A nanobody against valyl-tRNA synthetase

The target was a protein from Vibrionaceae annotated as valyl-tRNA synthetase, possibly a single domain of it. The site was a mostly helical surface where small and branched hydrophobic side chains lay among lysines, an arginine and several acidic residues.

Target sequence: MNKVKMAIVAGSLMLATGHAYAVSDSAKIGANAGAMIYCYEHVASPSQHAKYKLLKLNTYDEYKKLPDGARAKALVVKKAAEDGDYLGDRLDKGRCDSLRKMLYIKYN

Starting nanobody sequence: QVQLQESGGGLVQPGGSLRLSCAASGFTISSSFMSWVRQAPGEGREWVSGITPGDDTTDYADSVKGRFTIARDNVKNTLYLLMDSLKSDDTAVYYCAKITLPKIFGPFHIQYSWGQGTQVTVSS

Folding the sequences together gives this model.
Amino acid sequence: MNKVKMAIVAGSLMLATGHAYAVSDSAKIGANAGAMIYCYEHVASPSQHAKYKLLKLNTYDEYKKLPDGARAKALVVKKAAEDGDYLGDRLDKGRCDSLRKMLYIKYN
Amino acid sequence: QVQLQESGGGLVQPGGSLRLSCAASGFTISSSFMSWVRQAPGEGREWVSGITPGDDTTDYADSVKGRFTIARDNVKNTLYLLMDSLKSDDTAVYYCAKITLPKIFGPFHIQYSWGQGTQVTVSS
Repeated sequence: MNKVKMAIVAGSLMLATGHAYAVSDSAKIGANAGAMIYCYEHVASPSQHAKYKLLKLNTYDEYKKLPDGARAKALVVKKAAEDGDYLGDRLDKGRCDSLRKMLYIKYN
Repeated sequence: QVQLQESGGGLVQPGGSLRLSCAASGFTISSSFMSWVRQAPGEGREWVSGITPGDDTTDYADSVKGRFTIARDNVKNTLYLLMDSLKSDDTAVYYCAKITLPKIFGPFHIQYSWGQGTQVTVSS
């Protein structure tokens, strides 16, 4: 038994024809929350710690407000990003810097 | 060779309690993202709870929060769902799921491995 099917959302809201589906807002919300944890722990310079801590709180608050189905997926994506996998892309200093700047604008 | 076997379902009165078990083999449960999903007759599958690998961060569907508890026993390689204050709306087949992310650096999608399910019936 080695076949796993991804469940297609009822009504196939996306009508996606491939095996992958578009990155949803909820997946991005989870990824951003996980990314701020990763970037704070592994990338931030001492001068950046306060900024990352604030963004960790902001991104987590947005994540926890997701409805059940969206939050279920976001949790998996958040954990991947906490481990450095941002929606399939490795988190490094450059991507952490870009995300931090973008998220700061979003919340301020 | 990933195998998940749910057990512990049954018939219970409203307000009652049950503990579901999911015995895992072919992988280490503590290093995997695990979840419980349920399906009532004639409905789609509904997420119930999840637990992350390593740090055991948990989350719950709003409809079960405060009543259900996800936990794992790493010695027995077993996932649990402790269900309290059961309601008729909790009647469903409950599935244990192992969630696997695809290979890094590719199209993002989530893969599930499912157990056979265990029936929970809440009836007066």

Nothing here was measured: the structures were predicted, and each mutation's effect was inferred from how a model rated the interface. Numbering is sequential along each chain and follows no antibody scheme. Each step was made on the current lead, the best design up to that point, and compared with it. Mutated residues always belong to the nanobody.

1. D59T changed CDR2 residue Asp59, which hydrogen-bonded to target Tyr63 and formed a salt bridge with target Arg71. The variant ranked far lower than the starting design and could not be placed reliably on the target. Threonine is uncharged and branched, and probably could not stand in for a carboxylate serving two partners.

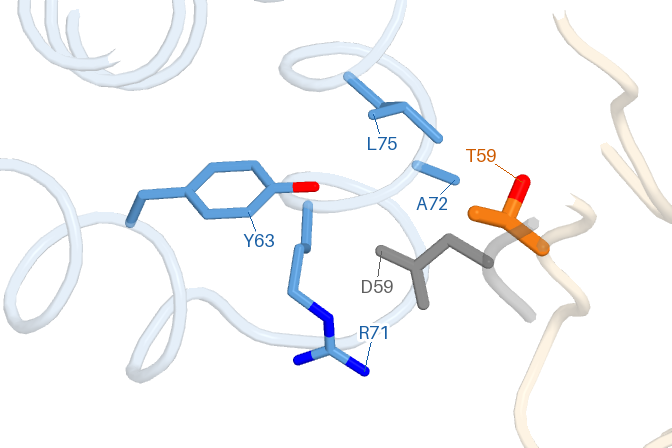
D59T, with the old side chain in gray, the new one in orange, and target Tyr63, Arg71, Ala72 and Leu75 in blue. Throughout, dashed lines are the polar contacts of just the one model drawn; only those that persist from model to model count as bonds in the text.

2. D59E lengthened the same partner of target Tyr63 and Arg71 by one carbon. The result was a poorer predicted binder. Glu59 kept both interactions and also reached target Lys64 and Leu75, but the pose shifted. The extra length may have disturbed the fit, even with the charge conserved and contacts added.

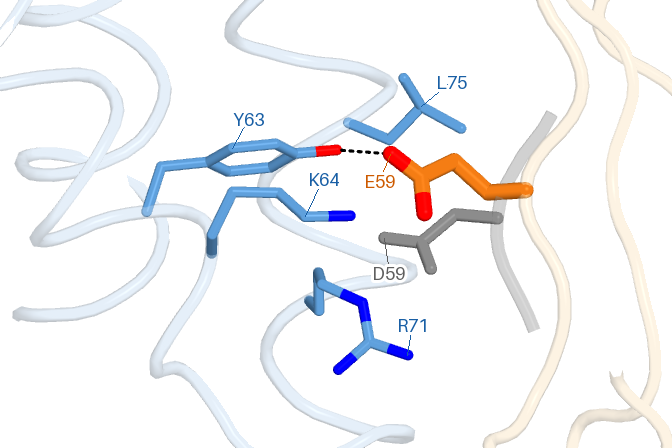
D59E with target Tyr63, Lys64, Arg71 and Leu75.

3. D55E+F105S+Y112R altered Asp55 in CDR2, near the like charge of target Glu82, and two CDR3 residues: Phe105, which lay against target Arg90, and Tyr112, which had no steady contact. This combination ranked lower. The nanobody shifted, and none of the new side chains engaged the target consistently. Lost aromatic packing may have contributed, though no mutation was tested alone.

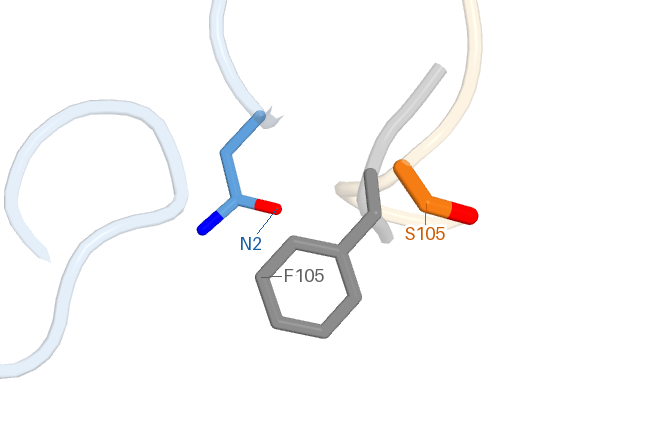
F105S near target Asn2, with the old binder laid onto the new pose.

4. F108W+Y112W+S113F enlarged three CDR3 residues, of which only Phe108 had steady partners, target Val77 and Leu87. The design was a far poorer predicted binder, with no dependable pose. Crowding was a plausible cause, but could not be assigned to one position.

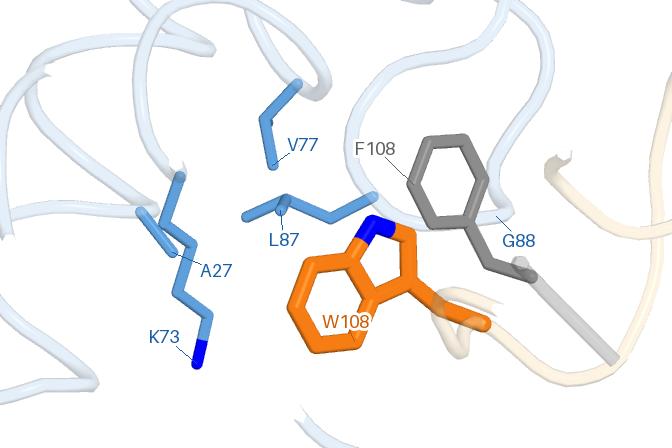
F108W with target Lys73, Val77, Leu87 and Gly88.

5. P53E put an acid in place of CDR2 residue Pro53, which rested against target Lys79. It ranked lower. In the shifted pose, Glu53 lay near target Asp83, suggesting that a packing contact had been traded for repulsion.

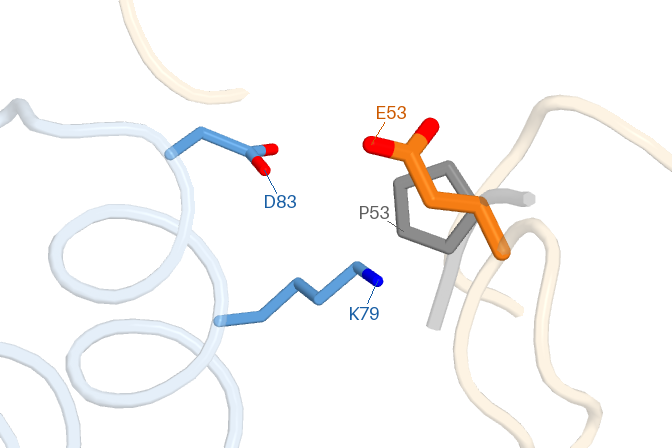
P53E with target Lys79 and Asp83.

6. P53D placed a shorter acid at the same contact with target Lys79. This too was a poorer predicted binder, although Asp53 formed a salt bridge with the lysine. Since both acids moved the pose and lost ground, proline's packing or its restraint of the loop probably mattered more than charge pairing.

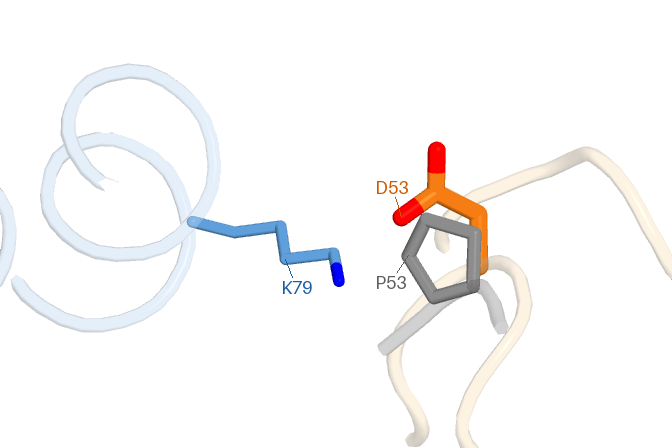
P53D beside target Lys79.

7. F33K replaced the CDR1 ring that covered target Leu75 and Val76. The variant ranked far lower, and its position on the target was uncertain. Burying a charge on this hydrophobic patch, close to target Lys79, was likely to be costly.

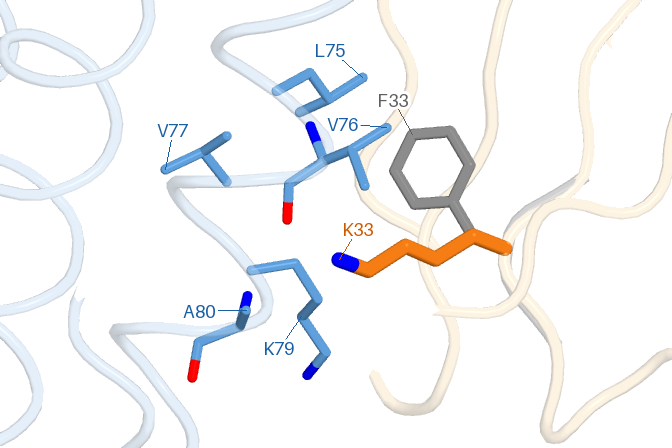
F33K laid onto the earlier pose, with target Leu75, Val76 and Lys79.

8. I110L moved the branch point of CDR3 residue Ile110, which only grazed target Lys73 and Val76. The design ranked higher and became the current lead. Leu110 packed against both residues, probably because its shape better suited the valine and the lysine's hydrocarbon stem. The pose also adjusted, changing several contacts elsewhere.

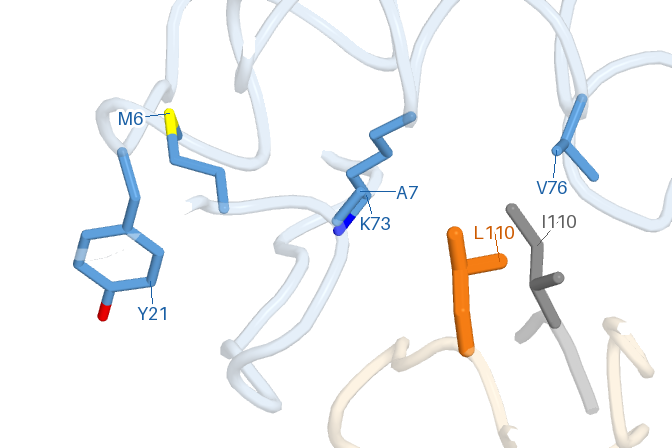
I110L with target Met6, Ala7, Tyr21, Lys73 and Val76.

9. F33V+D59T+F108S changed three contacts in the new lead: Phe33 with target Val76, Asp59 with target Tyr63 and Arg71, and Phe108 with target Lys73 and Val77. A far poorer predicted binder resulted, without a reliable pose. D59T had been damaging alone and may have sufficed here, so little could be learned about the other two.

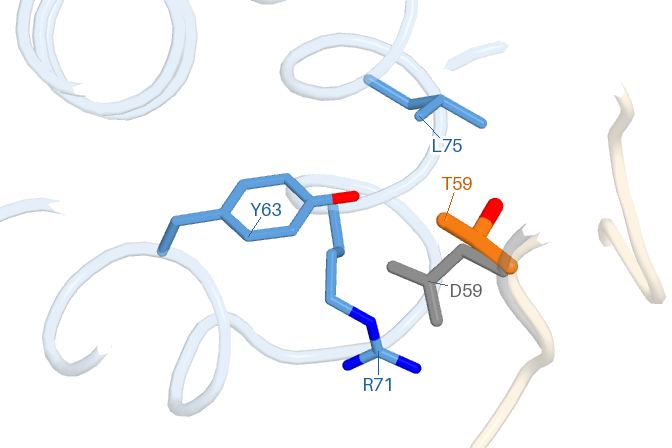
D59T laid onto the earlier pose, with target Tyr63, Arg71 and Leu75.

10. F33Y+D55Q+Y112V altered Phe33 on target Val76, Asp55, now salt-bridged to target Lys79, and Tyr112, now against target Ile8. The variant ranked far lower and found no convincing placement. A buried hydroxyl, a lost charge pair or reduced packing could each have contributed.

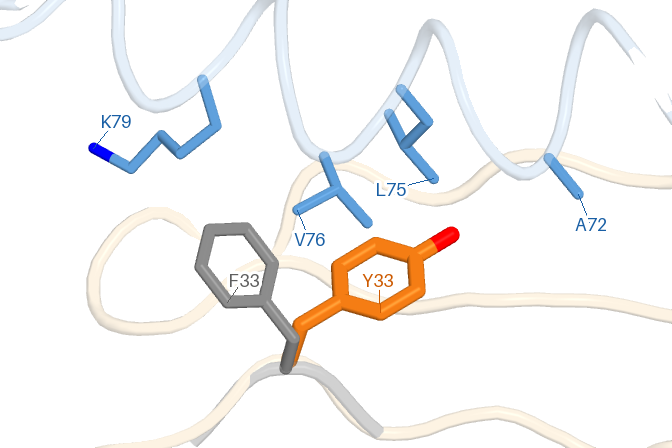
F33Y laid onto the earlier pose, with target Ala72, Leu75, Val76 and Lys79.

11. T52V+P102L+H109S changed CDR2 residue Thr52, which lay against target Leu75 and Lys79, along with Pro102, which had no steady partner, and His109, which touched target Ala10. The ranking was about level, and the current lead stayed. Val52 kept threonine's contacts, while Leu102 and Ser109 made no lasting ones. As the pose moved, nanobody Lys103 met target Gly88 and nanobody Leu110 lost its packing against target Val76, perhaps an even exchange.

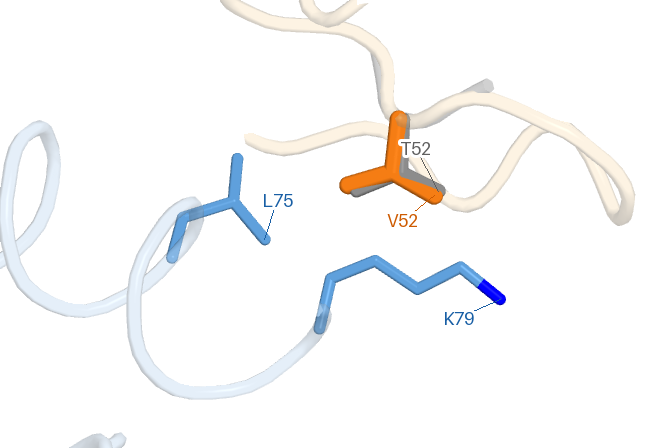
T52V with target Leu75 and Lys79.

12. F33M+I99W+L110I remodelled three residues that met target Val76, the last also touching target Lys73. The design ranked lower. Yet in the shifted pose all three still packed there, with Met33 adding target Leu75 and Trp99 adding target Ala72 and Lys73. The contacts did not explain the decline, though reversing I110L may have played a part.

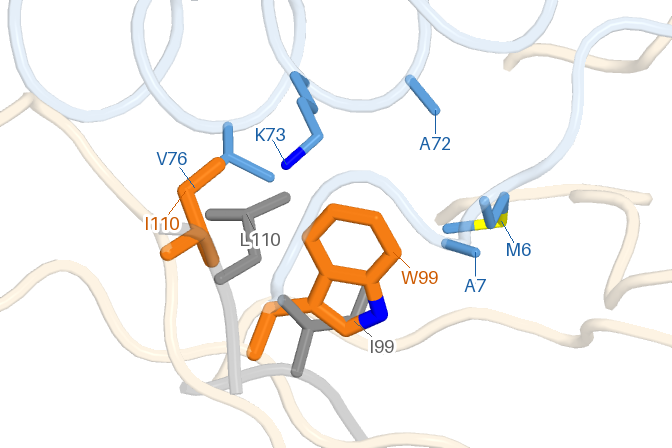
L110I and I99W with target Ala72, Lys73 and Val76.

13. D59L+P107T+F108D replaced the acid paired with target Tyr63 and Arg71, the proline against target Ser12, and the ring on target Lys73 and Val77. This was a far poorer predicted binder, with no trustworthy pose. Loss of the Asp59 carboxylate was again a likely cause, possibly compounded by a charge beside target Val77.

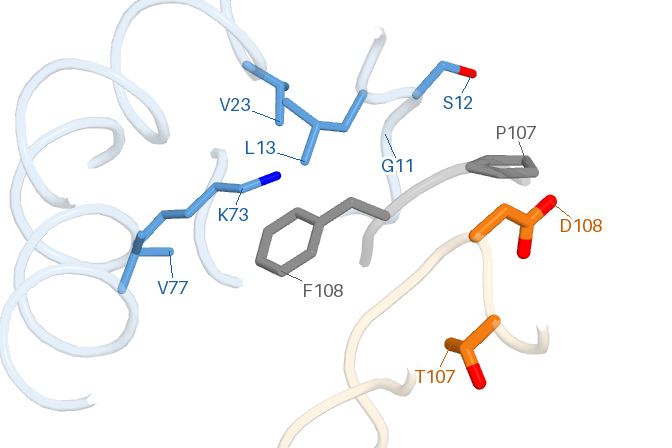
F108D and P107T laid onto the earlier pose, with target Ser12, Lys73 and Val77.

14. D59I+G106R+P107L changed the same acid and proline, together with Gly106, which had no steady contact. It ranked far below the current lead and could not be positioned with confidence. Isoleucine could offer neither the hydrogen bond to target Tyr63 nor the salt bridge to Arg71, a plausible explanation, although the CDR3 mutations may also have mattered.

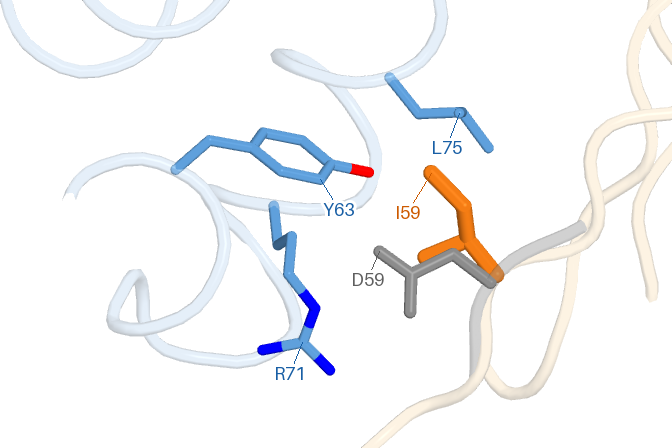
D59I laid onto the earlier pose, with target Tyr63, Arg71 and Leu75.

15. T52D+F108Q+Y112W altered Thr52 on target Leu75 and Lys79, Phe108 on target Lys73 and Val77, and Tyr112 on target Ile8. The variant ranked far lower. It adopted a different pose, with Trp112 against target Val23, Asp52 brushing target Ala22 and Ser24, and Gln108 just reaching target Met102. Making two packing residues more polar may have disfavored the original site.

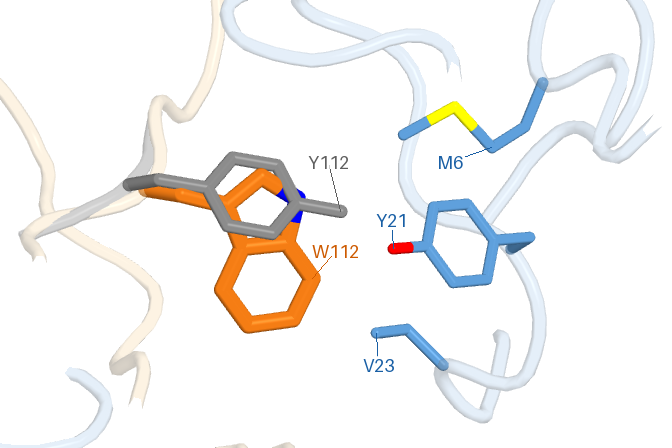
Y112W with target Met6, Tyr21 and Val23, the old binder laid onto the new pose.

16. T52V alone exchanged a hydroxyl for a methyl group beside target Leu75 and Lys79. Predicted binding was essentially unchanged, and the mutation was not kept. Val52 held both contacts through a shift in pose, suggesting that shape counted here and the hydroxyl was dispensable.

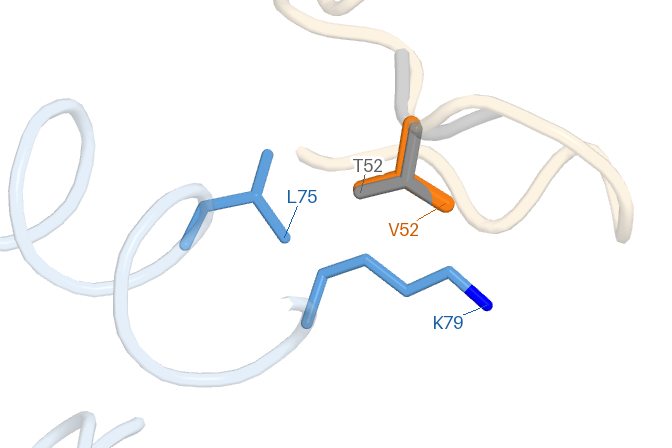
T52V beside target Leu75 and Lys79.

17. H109I replaced the CDR3 histidine that touched target Ala10. The design ranked about the same, leaving the current lead in place. The pose moved and Ile109 had no steady partner. As with serine in step 11, the histidine's contact appeared to count for little.

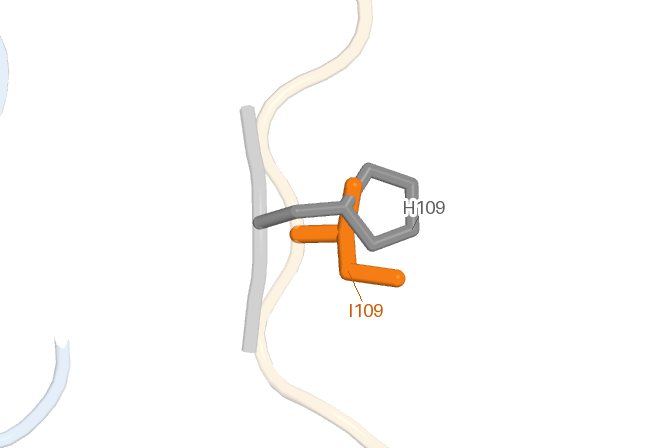
H109I, with the old binder laid onto the new pose and no target residue near enough to draw.

18. T52Y+P107Q+L110D changed Thr52 on target Leu75 and Lys79, Pro107 on target Ser12, and Leu110 on target Lys73 and Val76. The outcome was a far poorer predicted binder whose pose was unresolved. An acid probably suited the surface of Val76 badly, despite the nearby lysine, but tyrosine's bulk or the lost proline could also have been responsible.

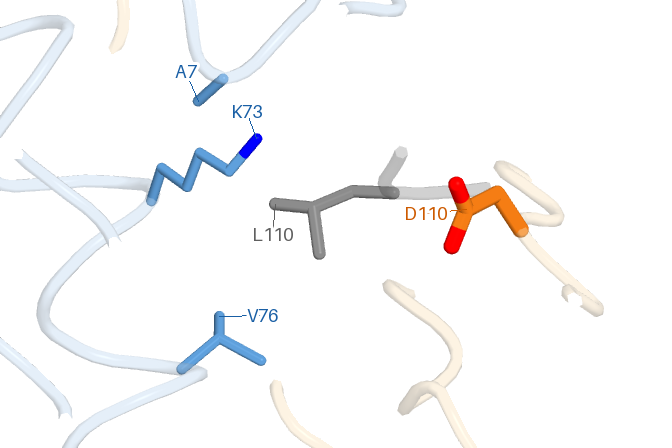
L110D laid onto the earlier pose, with target Ala7, Lys73 and Val76.

19. S32A+I104R+F108V changed Ser32 in CDR1 and Ile104 in CDR3, neither in steady contact, and shrank Phe108, which lay on target Lys73 and Val77. The variant ranked higher and became the current lead. In the shifted pose, Ala32 and Arg104 had no regular partners, and Val108 only skimmed target Lys73, Val77 and Leu87. These contacts did not account for the gain, and no single mutation could be credited.

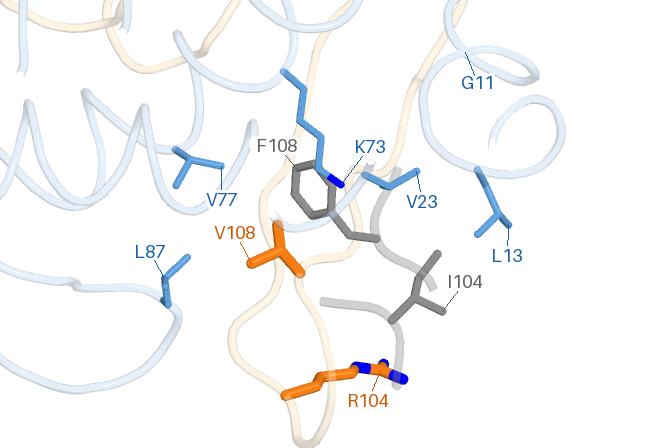
F108V and I104R with target residues including Lys73, Val77 and Leu87.

The best design overall carried S32A+I104R+F108V+I110L, from steps 8 and 19. It ranked far higher than the starting nanobody, and its interface was predicted with moderate confidence.

Final sequence: QVQLQESGGGLVQPGGSLRLSCAASGFTISSAFMSWVRQAPGEGREWVSGITPGDDTTDYADSVKGRFTIARDNVKNTLYLLMDSLKSDDTAVYYCAKITLPKRFGPVHLQYSWGQGTQVTVSS

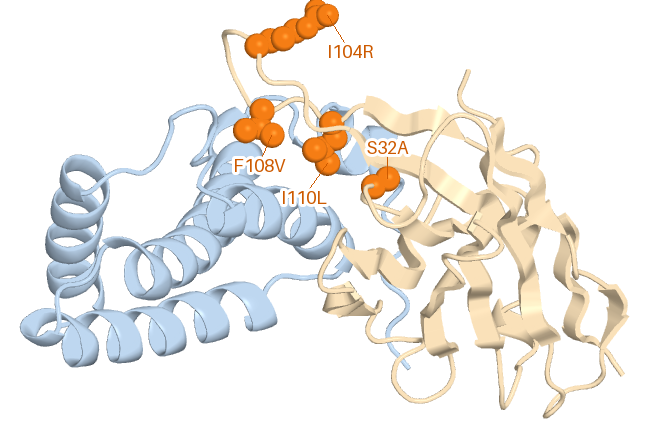
The final complex, with the target in pale blue, the nanobody in pale orange, and side chains that differ from the start as orange spheres.

The predictions favored a binder that met this target with both a precise polar contact and hydrophobic packing. The polar contact was nanobody Asp59, which in the final model hydrogen-bonded to target Tyr63 and paired with target Lys64 and Arg71. Glutamate there ranked lower, and every design with a neutral replacement ranked far lower. Framework residues Trp47, Tyr60, Ala61 and Asp62 added contacts around target Asp68, Arg71 and Ala72, but were never varied.

The packing centered on target Val76, where the favored nanobody residues were aromatic Phe33 and aliphatic Ile99 and Leu110, the last being the only mutation to improve the ranking by itself. Beside target Leu75 and Lys79, nanobody position 52 accepted either threonine or valine, and position 53 favored proline over an acid. Nanobody Asp55 paired with target Lys79 and nanobody Tyr112 covered target Ile8, though neither was tested alone. Position 109 was tolerant, and position 108 did not need an aromatic ring, at least alongside S32A+I104R.

The predictions argued against removing or lengthening the acid at 59, placing lysine at 33, or placing an acid at 53. Less directly, since the evidence came from combined mutations, they disfavored polar residues at 108 and acids at 52 or 110. Extra contacts or a new salt bridge were not enough to make a better predicted binder.